User: The target is a DUF3887 domain-containing protein from Deinococcus wulumuqiensis.

Target sequence: MAGLALAGCAPRASQTQAALPVTPLGEPEYRALIAPFSEDLQALGVQVERASVYRYTGTAPDAFAQATREFYQRYPGFCPLQGGFFAAENRPVFLTLAARGTEIRGFVYDQAERPRLPFAYFEGRSRETLGPAVCPPREGR

Starting nanobody, numbered sequentially along the chain: QVQLQESGGGLVQPGGSLRLSCAASGTLVRDNVLGWYRQAPGKERELVASIGLRGSTIYAESVEGRFTISRDNVKNTLYLQMNSLKPEDTAMYYCRDVLTGSWGQGTQVTVSS

The predicted pose of the binder on its target:
């Protein structure tokens, strides 16, 4: 018998980079975060397939910026959609979208009680192509 | 700056038709995902129809088969053809550039029972 062969999976971006201190949350918290955006996601033809939902448990005053940076580090081949953010009517909940062809990646974050607010990353697909099949690398930046 | 101007609303009898227009400036309708939304008194705003970057369309179940969204890239205008109107279609109708989040001012559609 050959020795143990582990799949070459990279750890989640939040765990291998400057990972945020978080507590995982569940589907009810996800539904509450995303509900204000359901009509716009429908308009874009986006179906969410997976989500990871967290509450930030640290004390950094820039937790939103850190979560935003982690989002782009988690999905390096995706292009941000132009003007792809929305605010909920009753509180400052923010949705950011990025795309690679029909693949969609999303970040939703509640800014009302920073820095200990719930946020989510989600993965899905759109009916139409919303971004290029290959997002140019940002290395030249 | 994106500006959206709706027109074409009015009073119509049940079974009648209206065509709404949304003239856009500061953006091109062909380069955006555009939608018609509506809000009836006491209700939340809801999606009625959208047209995507490649021209595919999405309709709310309540209007499918009766309403048609379209765009004219030369006139830079979004349209909503509304046929077989029902009292339940009475609402303020809004044009939205979904990618930028911009809204028009709305146009009232009233279907008398």
């Amino acid at each position: 018998m050959a020795g143990l062969a582990l799949a070459g999976c990279a750890p989640r971006a939040s765990q291998t980079q400057a990972a945020l201190p978080v507590t995982p949350l569940g589907e009810p918290e996800y539904r509450a975060l995303i509900a204000p955006f359901s009509e716009d996601l429908q308009a874009l033809g986006v179906q969410v397939e997976r989500a990871s939902v967290y509450r930030y448990t640290g004390t950094a005053p820039d937790a939103f910026a850190q979560a935003t940076r982690e989002f782009y580090q988690r999905y390096p081949g995706f292009c941000p959609l132009q003007g792809g953010f929305f605010a909920a009517e009753n509180r400052p909940v923010f949705l950011t979208l990025a795309a690679r062809g029909t693949e969609i990646r999303g970040f939703v974050y509640d800014q009302a009680e920073r820095p200990r607010l719930p946020f989510a990353y989600f993965e899905g697909r759109s009916r139409e192509t919303l971004g290029p099949a290959v997002c140019p690398p940002r290395e030249g930046r | 700056q994106v500006q959206l101007q709706e027109s074409g609303g009015g009073l119509v009898q049940p079974g009648g038709s209206l065509r709404l227009s949304c003239a856009a400036s500061g953006t091109l309708v062909r380069d955006n995902v555009l939608g018609w939304y509506r809000q009836a008194p006491g209700k939340e705003r809801e999606l009625v129809a959208s047209i995507g970057l490649r021209g595919s369309t999405i309709y709310a179940e309540s209007v499918e088969g009766r309403f048609t969204i379209s765009r004219d890239n030369v006139k830079n205008t979004l349209y909503l053809q509304m046929n077989s109107l029902k009292p339940e279609d009475t609402a303020m109708y809004y044009c939205r550039d979904v990618l930028t989040g911009s809204w028009g001012q709305g146009t009232q559609v009233t279907v008398s029972s």

Model: All structures and binding effects here are computed estimates, with no experimental test behind them.

User: Tell me if lysine in place of the binder's Arg54, with methionine in place of Ile58, compromises binding. In CDR2, Arg54 lies against target Glu128 and makes a backbone hydrogen bond to it, while Ile58 touches target Arg127.

Model: Yes, predicted binding is severely compromised, and no reliable pose emerges. Charge and hydrophobicity are preserved, so side-chain shape may matter at one or both positions.

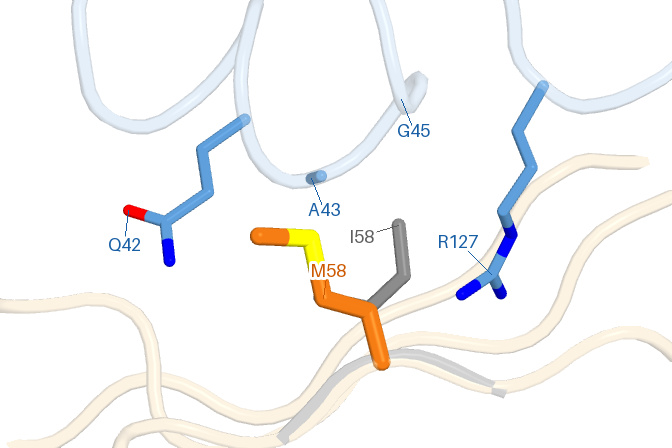
Methionine (orange) in place of Ile58 (gray) is overlaid on the earlier pose, with target Gln42 and Arg127 in blue. Here and below, any dashes link polar atoms that lie close in one sampled model; the text follows the consensus of the predictions, so the two can differ.

User: Claim: a variant with tryptophan in place of Ile58 and tyrosine in place of Arg96 binds about as well as the running best. Arg96, in CDR3, forms a salt bridge with target Asp40. True or false?

Model: False; it is predicted to bind far worse, and its placement is uncertain. Tyrosine cannot supply the salt bridge, though tryptophan's bulk could also contribute.

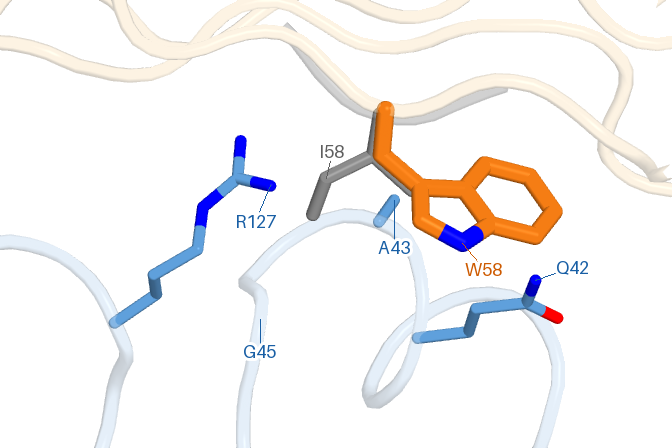
Tryptophan in place of Ile58 is overlaid on the earlier pose near target Gln42 and Arg127.

User: Is a variant with threonine in place of Gly52 and histidine in place of Leu53 worse at binding? In CDR2, Gly52 grazes target Glu128, while Leu53 makes a backbone hydrogen bond to it and touches target Leu130.

Model: Yes, far worse in the prediction, with no dependable pose. Threonine may crowd the loop, or histidine may suit the hydrophobic Leu130 poorly.

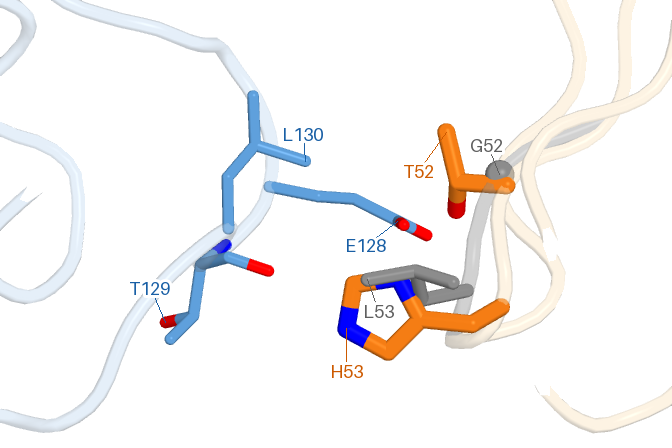
Binder substitutions Thr52 and His53 are overlaid on the earlier pose beside target Glu128 and Leu130.

User: To decide what to keep, should I expect worse binding with serine in place of Gly52 and threonine in place of Ser56? Ser56, also in CDR2, hydrogen-bonds to target Glu128 through both backbone and side chain.

Model: Yes, expect much worse binding. The modelled pose is unreliable. Both substitutions add only a little bulk, suggesting that this loop has little room to spare.

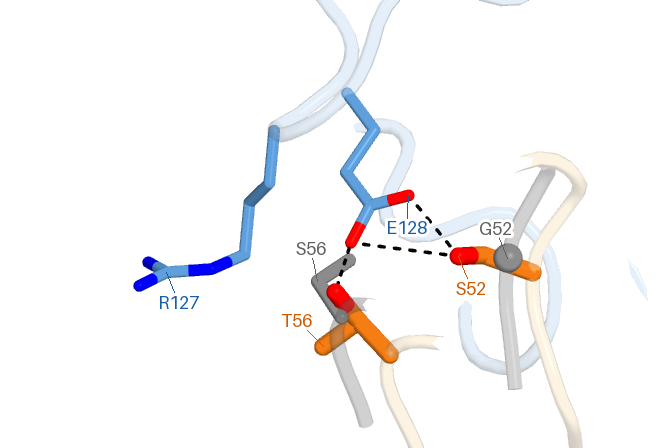
Binder substitutions Ser52 and Thr56 appear with target Arg127 and Glu128.

User: Good or bad for binding: asparagine in place of both Gly52 and Ser56, the same neighbors of target Glu128?

Model: Very bad, by prediction, and no convincing complex forms. Asparagine can hydrogen-bond, but it may be too large for one or both sites.

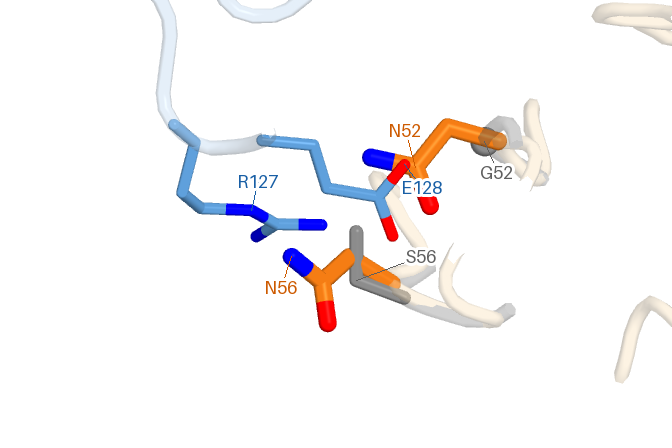
Binder substitutions Asn52 and Asn56 are overlaid on the earlier pose near target Arg127 and Glu128.

User: Tell me if glutamine in place of Arg54, with serine in place of Thr100, compromises binding. Arg54 contacts target Glu128, and Thr100, in CDR3, just brushes target Gly83.

Model: It doesn't; predicted binding strengthens, and both substitutions enter the running best. Gln54 keeps the backbone bond and packing with Glu128, and Ser100 still only brushes Gly83. These unchanged contacts don't explain the gain, and this variant cannot separate the two substitutions.

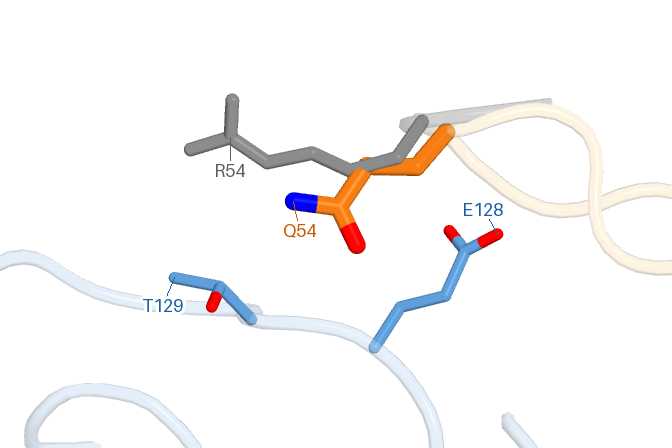
Glutamine in place of Arg54 appears with target Glu128 and Thr129.

User: Claim: valine in place of Ile58, with asparagine in place of Arg96, leaves binding about equal to the running best. The old residues meet target Arg127 and Asp40, respectively. True or false?

Model: False; computed binding is far worse, without a trustworthy pose. Losing the positive charge opposite Asp40 is again a plausible cause, but position 58 again changes too.

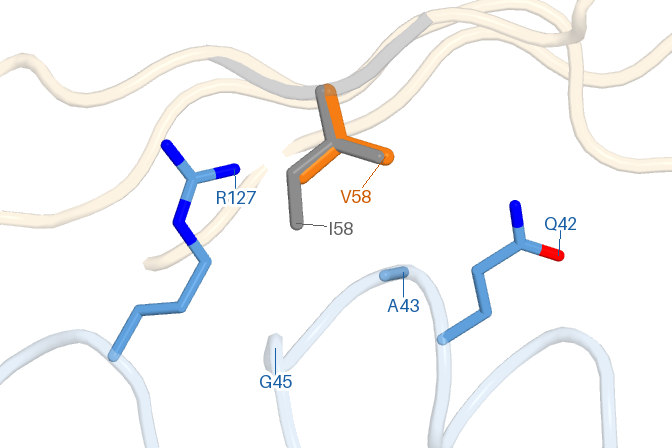
Valine in place of Ile58 is overlaid on the earlier pose near target Gln42 and Arg127.

User: Is a variant with tyrosine in place of both Thr57 and Ile58 worse at binding? Thr57, in CDR2, makes a backbone hydrogen bond to target Arg127, which Ile58 rests against.

Model: Yes, it is predicted to be worse. Tyr57 loses that bond and scarcely reaches Arg127, while Tyr58 lies against target Gln42 instead. Either ring could be responsible.

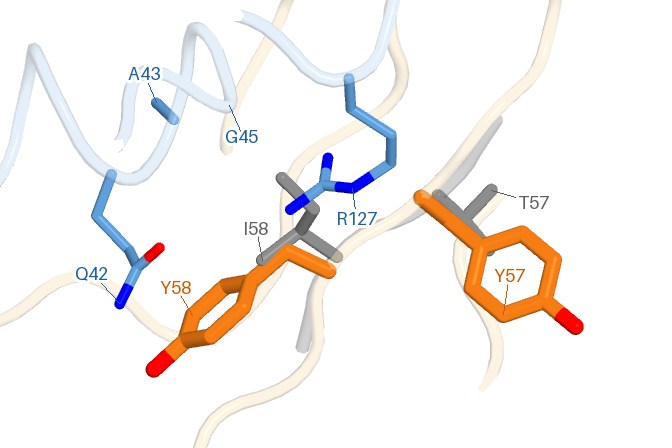
Binder substitutions Tyr57 and Tyr58 appear with target Gln42 and Arg127.

User: Before choosing, should I expect worse binding with tyrosine in place of Ser56, which bonds to target Glu128, and aspartate in place of Ile58, which touches target Arg127?

Model: Yes, far worse is expected, and the binder has no clear placement. Tyrosine probably cannot reproduce serine's short-range bond, and aspartate puts a charge where a hydrophobic side chain sat.

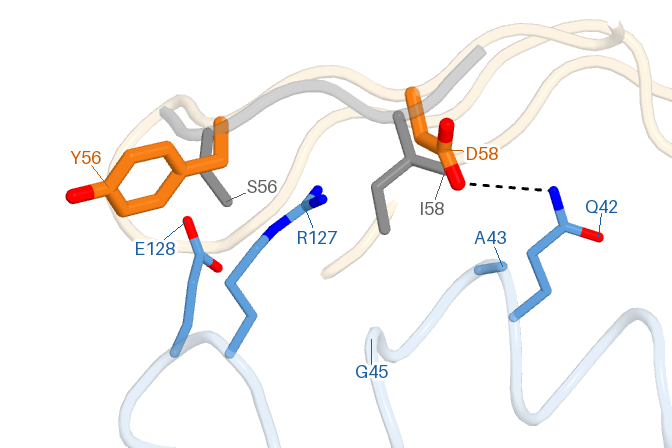
Binder substitutions Tyr56 and Asp58 appear with target Gln42, Arg127 and Glu128.

User: Good or bad for binding: phenylalanine in place of Ser56, beside target Glu128, and threonine back in place of Ser100, which grazes target Gly83?

Model: Very bad in the model, with no reliable pose. Phenylalanine adds bulk and removes the hydroxyl that bonds to Glu128, a likely cost, although threonine's part isn't isolated.

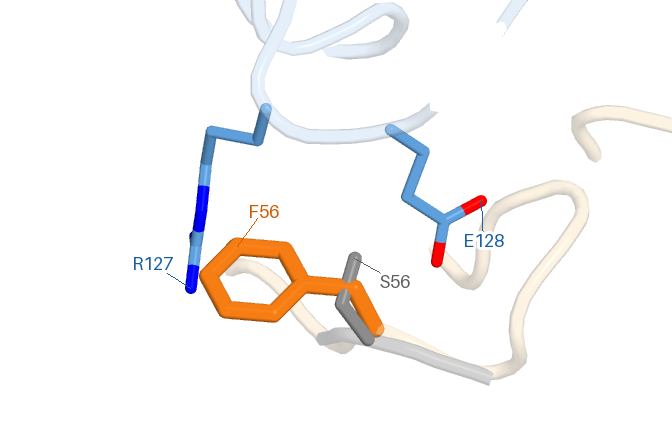
Phenylalanine in place of Ser56 is overlaid on the earlier pose beside target Arg127 and Glu128.

User: Tell me if asparagine in place of Gly52, with arginine in place of Thr57, compromises binding. Gly52 skims target Glu128, and Thr57's backbone bonds to target Arg127.

Model: Yes, predicted binding drops sharply, and the pose is uncertain. Every replacement of Gly52 so far accompanies a large loss, hinting that the loop needs glycine. The new arginine might also repel Arg127.

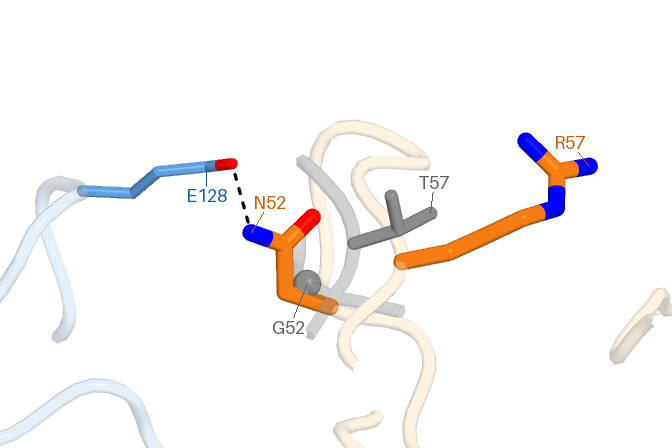
Binder substitutions Asn52 and Arg57 appear with target Glu128.

User: Claim: serine in place of Asn32, with tyrosine in place of Ile58, leaves binding about equal. Asn32, in CDR1, has no steady target contact, and Ile58 touches target Arg127. True or false?

Model: False; this variant is predicted to bind better and becomes the running best. Ser32 makes no lasting contact, while Tyr58 rests against target Gln42. Binder Ser56 gains a hydrogen bond to Arg127 as binder Thr57 loses its own. The ring may offer Gln42 a useful flat surface, though Ser32 could help indirectly.

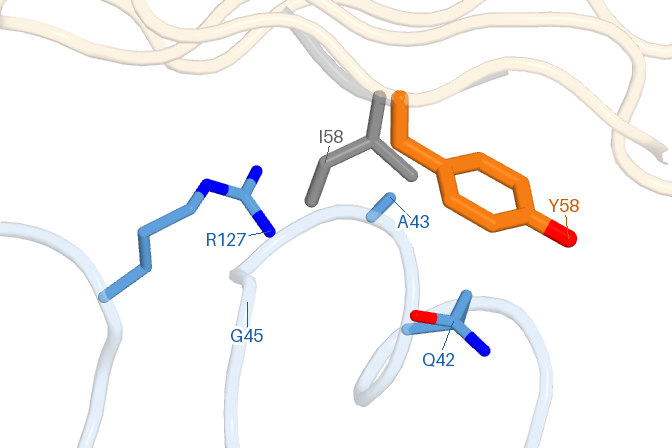
Tyrosine in place of Ile58 appears with target Gln42, Ala43 and Arg127.

User: Is a variant with only tyrosine in place of Thr57 worse at binding? Thr57 now hardly reaches target Arg127.

Model: Yes, modelled binding is worse. Tyr57 is just as marginal a contact, so the interface doesn't explain the loss. The result does suggest that Tyr57 hindered the earlier double-tyrosine variant.

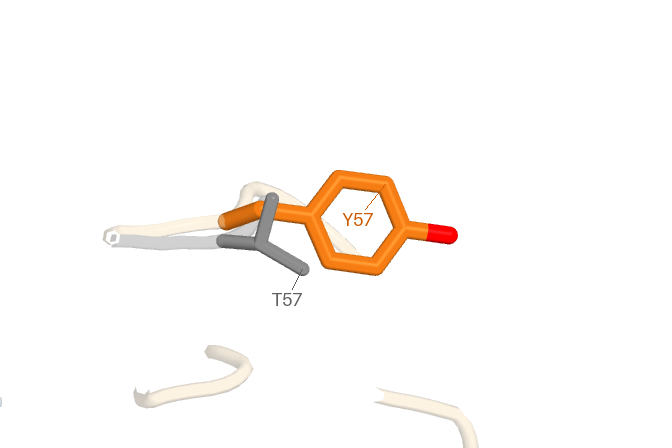
Tyrosine in place of Thr57 is shown, with no target residue near enough to draw.

User: In weighing what to keep, should I expect worse binding with tyrosine in place of Val33 and aspartate in place of Leu53? Val33, in CDR1, touches target Leu44, and Leu53's backbone bonds to target Glu128.

Model: Yes, the prediction is far worse. Tyr33 touches target Leu44, Glu128 and Leu130 and hydrogen-bonds to Glu128. Asp53 keeps the backbone bond but brings negative charge close to Glu128, and binder Val98 loses contact with target Ala43. Repulsion or crowding may outweigh the added contacts.

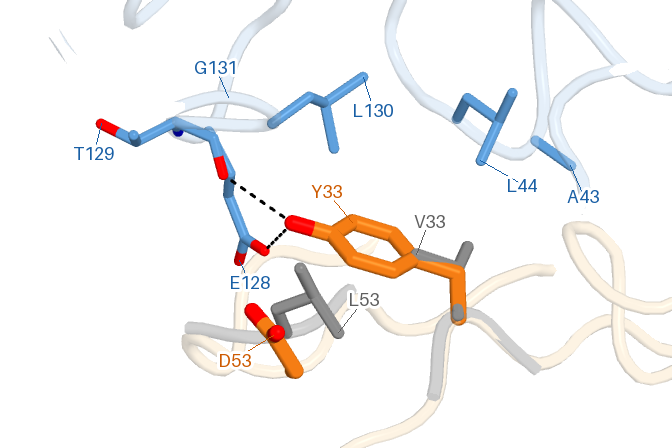
Binder substitutions Tyr33 and Asp53 appear with target Leu44, Glu128 and Leu130.

User: Good or bad for binding: serine in place of Arg30, a CDR1 residue without consistent target contact?

Model: Neither; predicted binding is about the same, and the running best keeps Arg30. Serine makes no steady contact either, which probably explains the indifference.

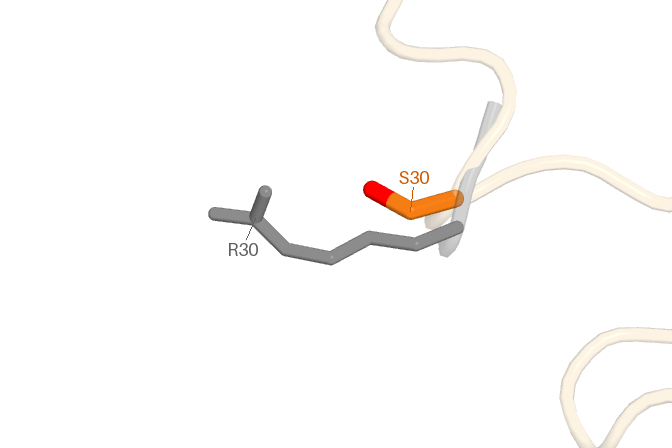
Serine in place of Arg30 is shown, with no target residue near enough to draw.

User: Tell me if arginine back in place of Gln54 compromises binding. Gln54 lies against target Glu128 and bonds to it through the backbone.

Model: Yes, computed binding falls steeply. Arg54 keeps both contacts, and binder Tyr58 even gains a hydrogen bond to target Gln42, so the contacts don't account for it. Still, this single substitution shows that the predictions prefer glutamine here, and it stays.

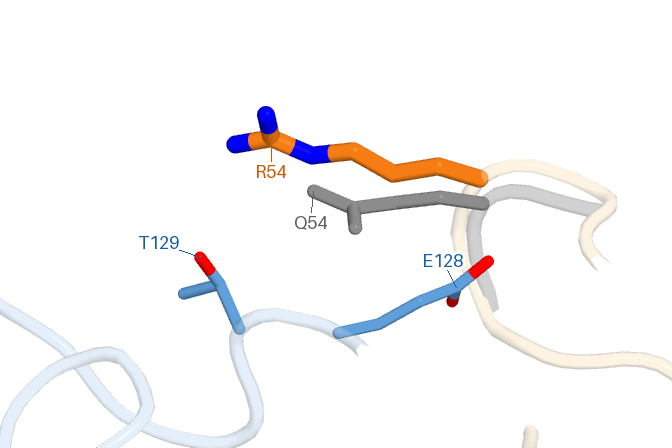
Arginine in place of Gln54 appears with target Glu128 and Thr129.

User: Claim: the variant with lysine in place of Gly101 and the running best bind about equally. Gly101, in CDR3, has no stable target contact. True or false?

Model: False; it is predicted to bind better and is carried forward. Lys101 hydrogen-bonds to the backbone of target Gly83 and Phe85 and lies against target Phe86. Binder Val98 trades target Ala43 for Phe86, and binder Leu99 gains contact with Gly83. Lysine likely fits because its amine can reach backbone carbonyls while its hydrocarbon stem covers the aromatic ring.

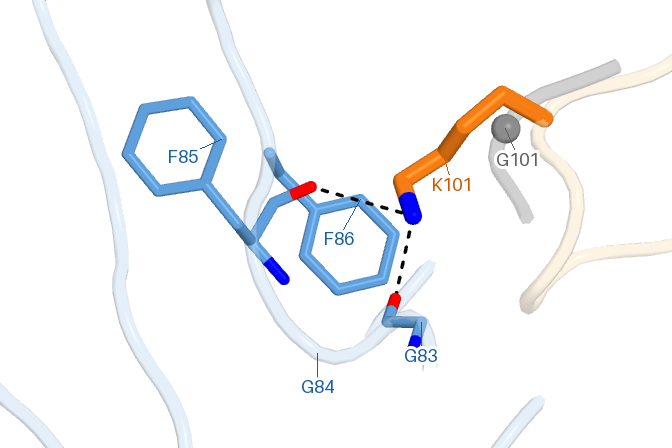
Lysine in place of Gly101 appears with target Gly83, Phe85 and Phe86.

User: Which design is best overall, and what does this target want?

Model: The best carries Ser32, Gln54, Tyr58, Ser100 and Lys101. Its interface is modelled with confidence, and it is predicted to bind far better than the start.

Final sequence: QVQLQESGGGLVQPGGSLRLSCAASGTLVRDSVLGWYRQAPGKERELVASIGLQGSTYYAESVEGRFTISRDNVKNTLYLQMNSLKPEDTAMYYCRDVLSKSWGQGTQVTVSS

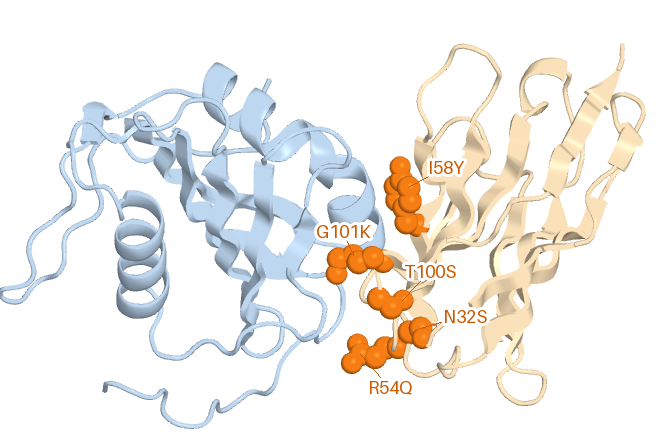
The final complex shows the target in pale blue, the binder in pale orange and the changed side chains as orange spheres.

The predictions favor a CDR2 whose backbone, from positions 53 to 56, bonds to target Glu128. That goes with glycine at 52, leucine at 53, glutamine at 54 and serine's small hydroxyl side chain at 56. Nearby, threonine beats tyrosine at 57, and an aromatic ring at 58 can rest on target Gln42.

Along the target's helix, Asp40 takes a salt bridge from binder Arg96 and a hydrogen bond from framework Tyr37. The binder's hydrophobic Val33, Val98 and Leu99 cover target Leu44, while its Leu47 and Ser50 meet target Ala43. Elsewhere, framework Arg45 pairs with target Glu89, and a long hydrogen-bond donor, lysine at 101, suits the target's Gly83 to Phe86 stretch.

The predictions argue most directly against arginine at 54 and tyrosine at 57. From paired substitutions only, they also discourage added bulk at 52 or 56, negative charge at 53 and losing the positive charge at 96.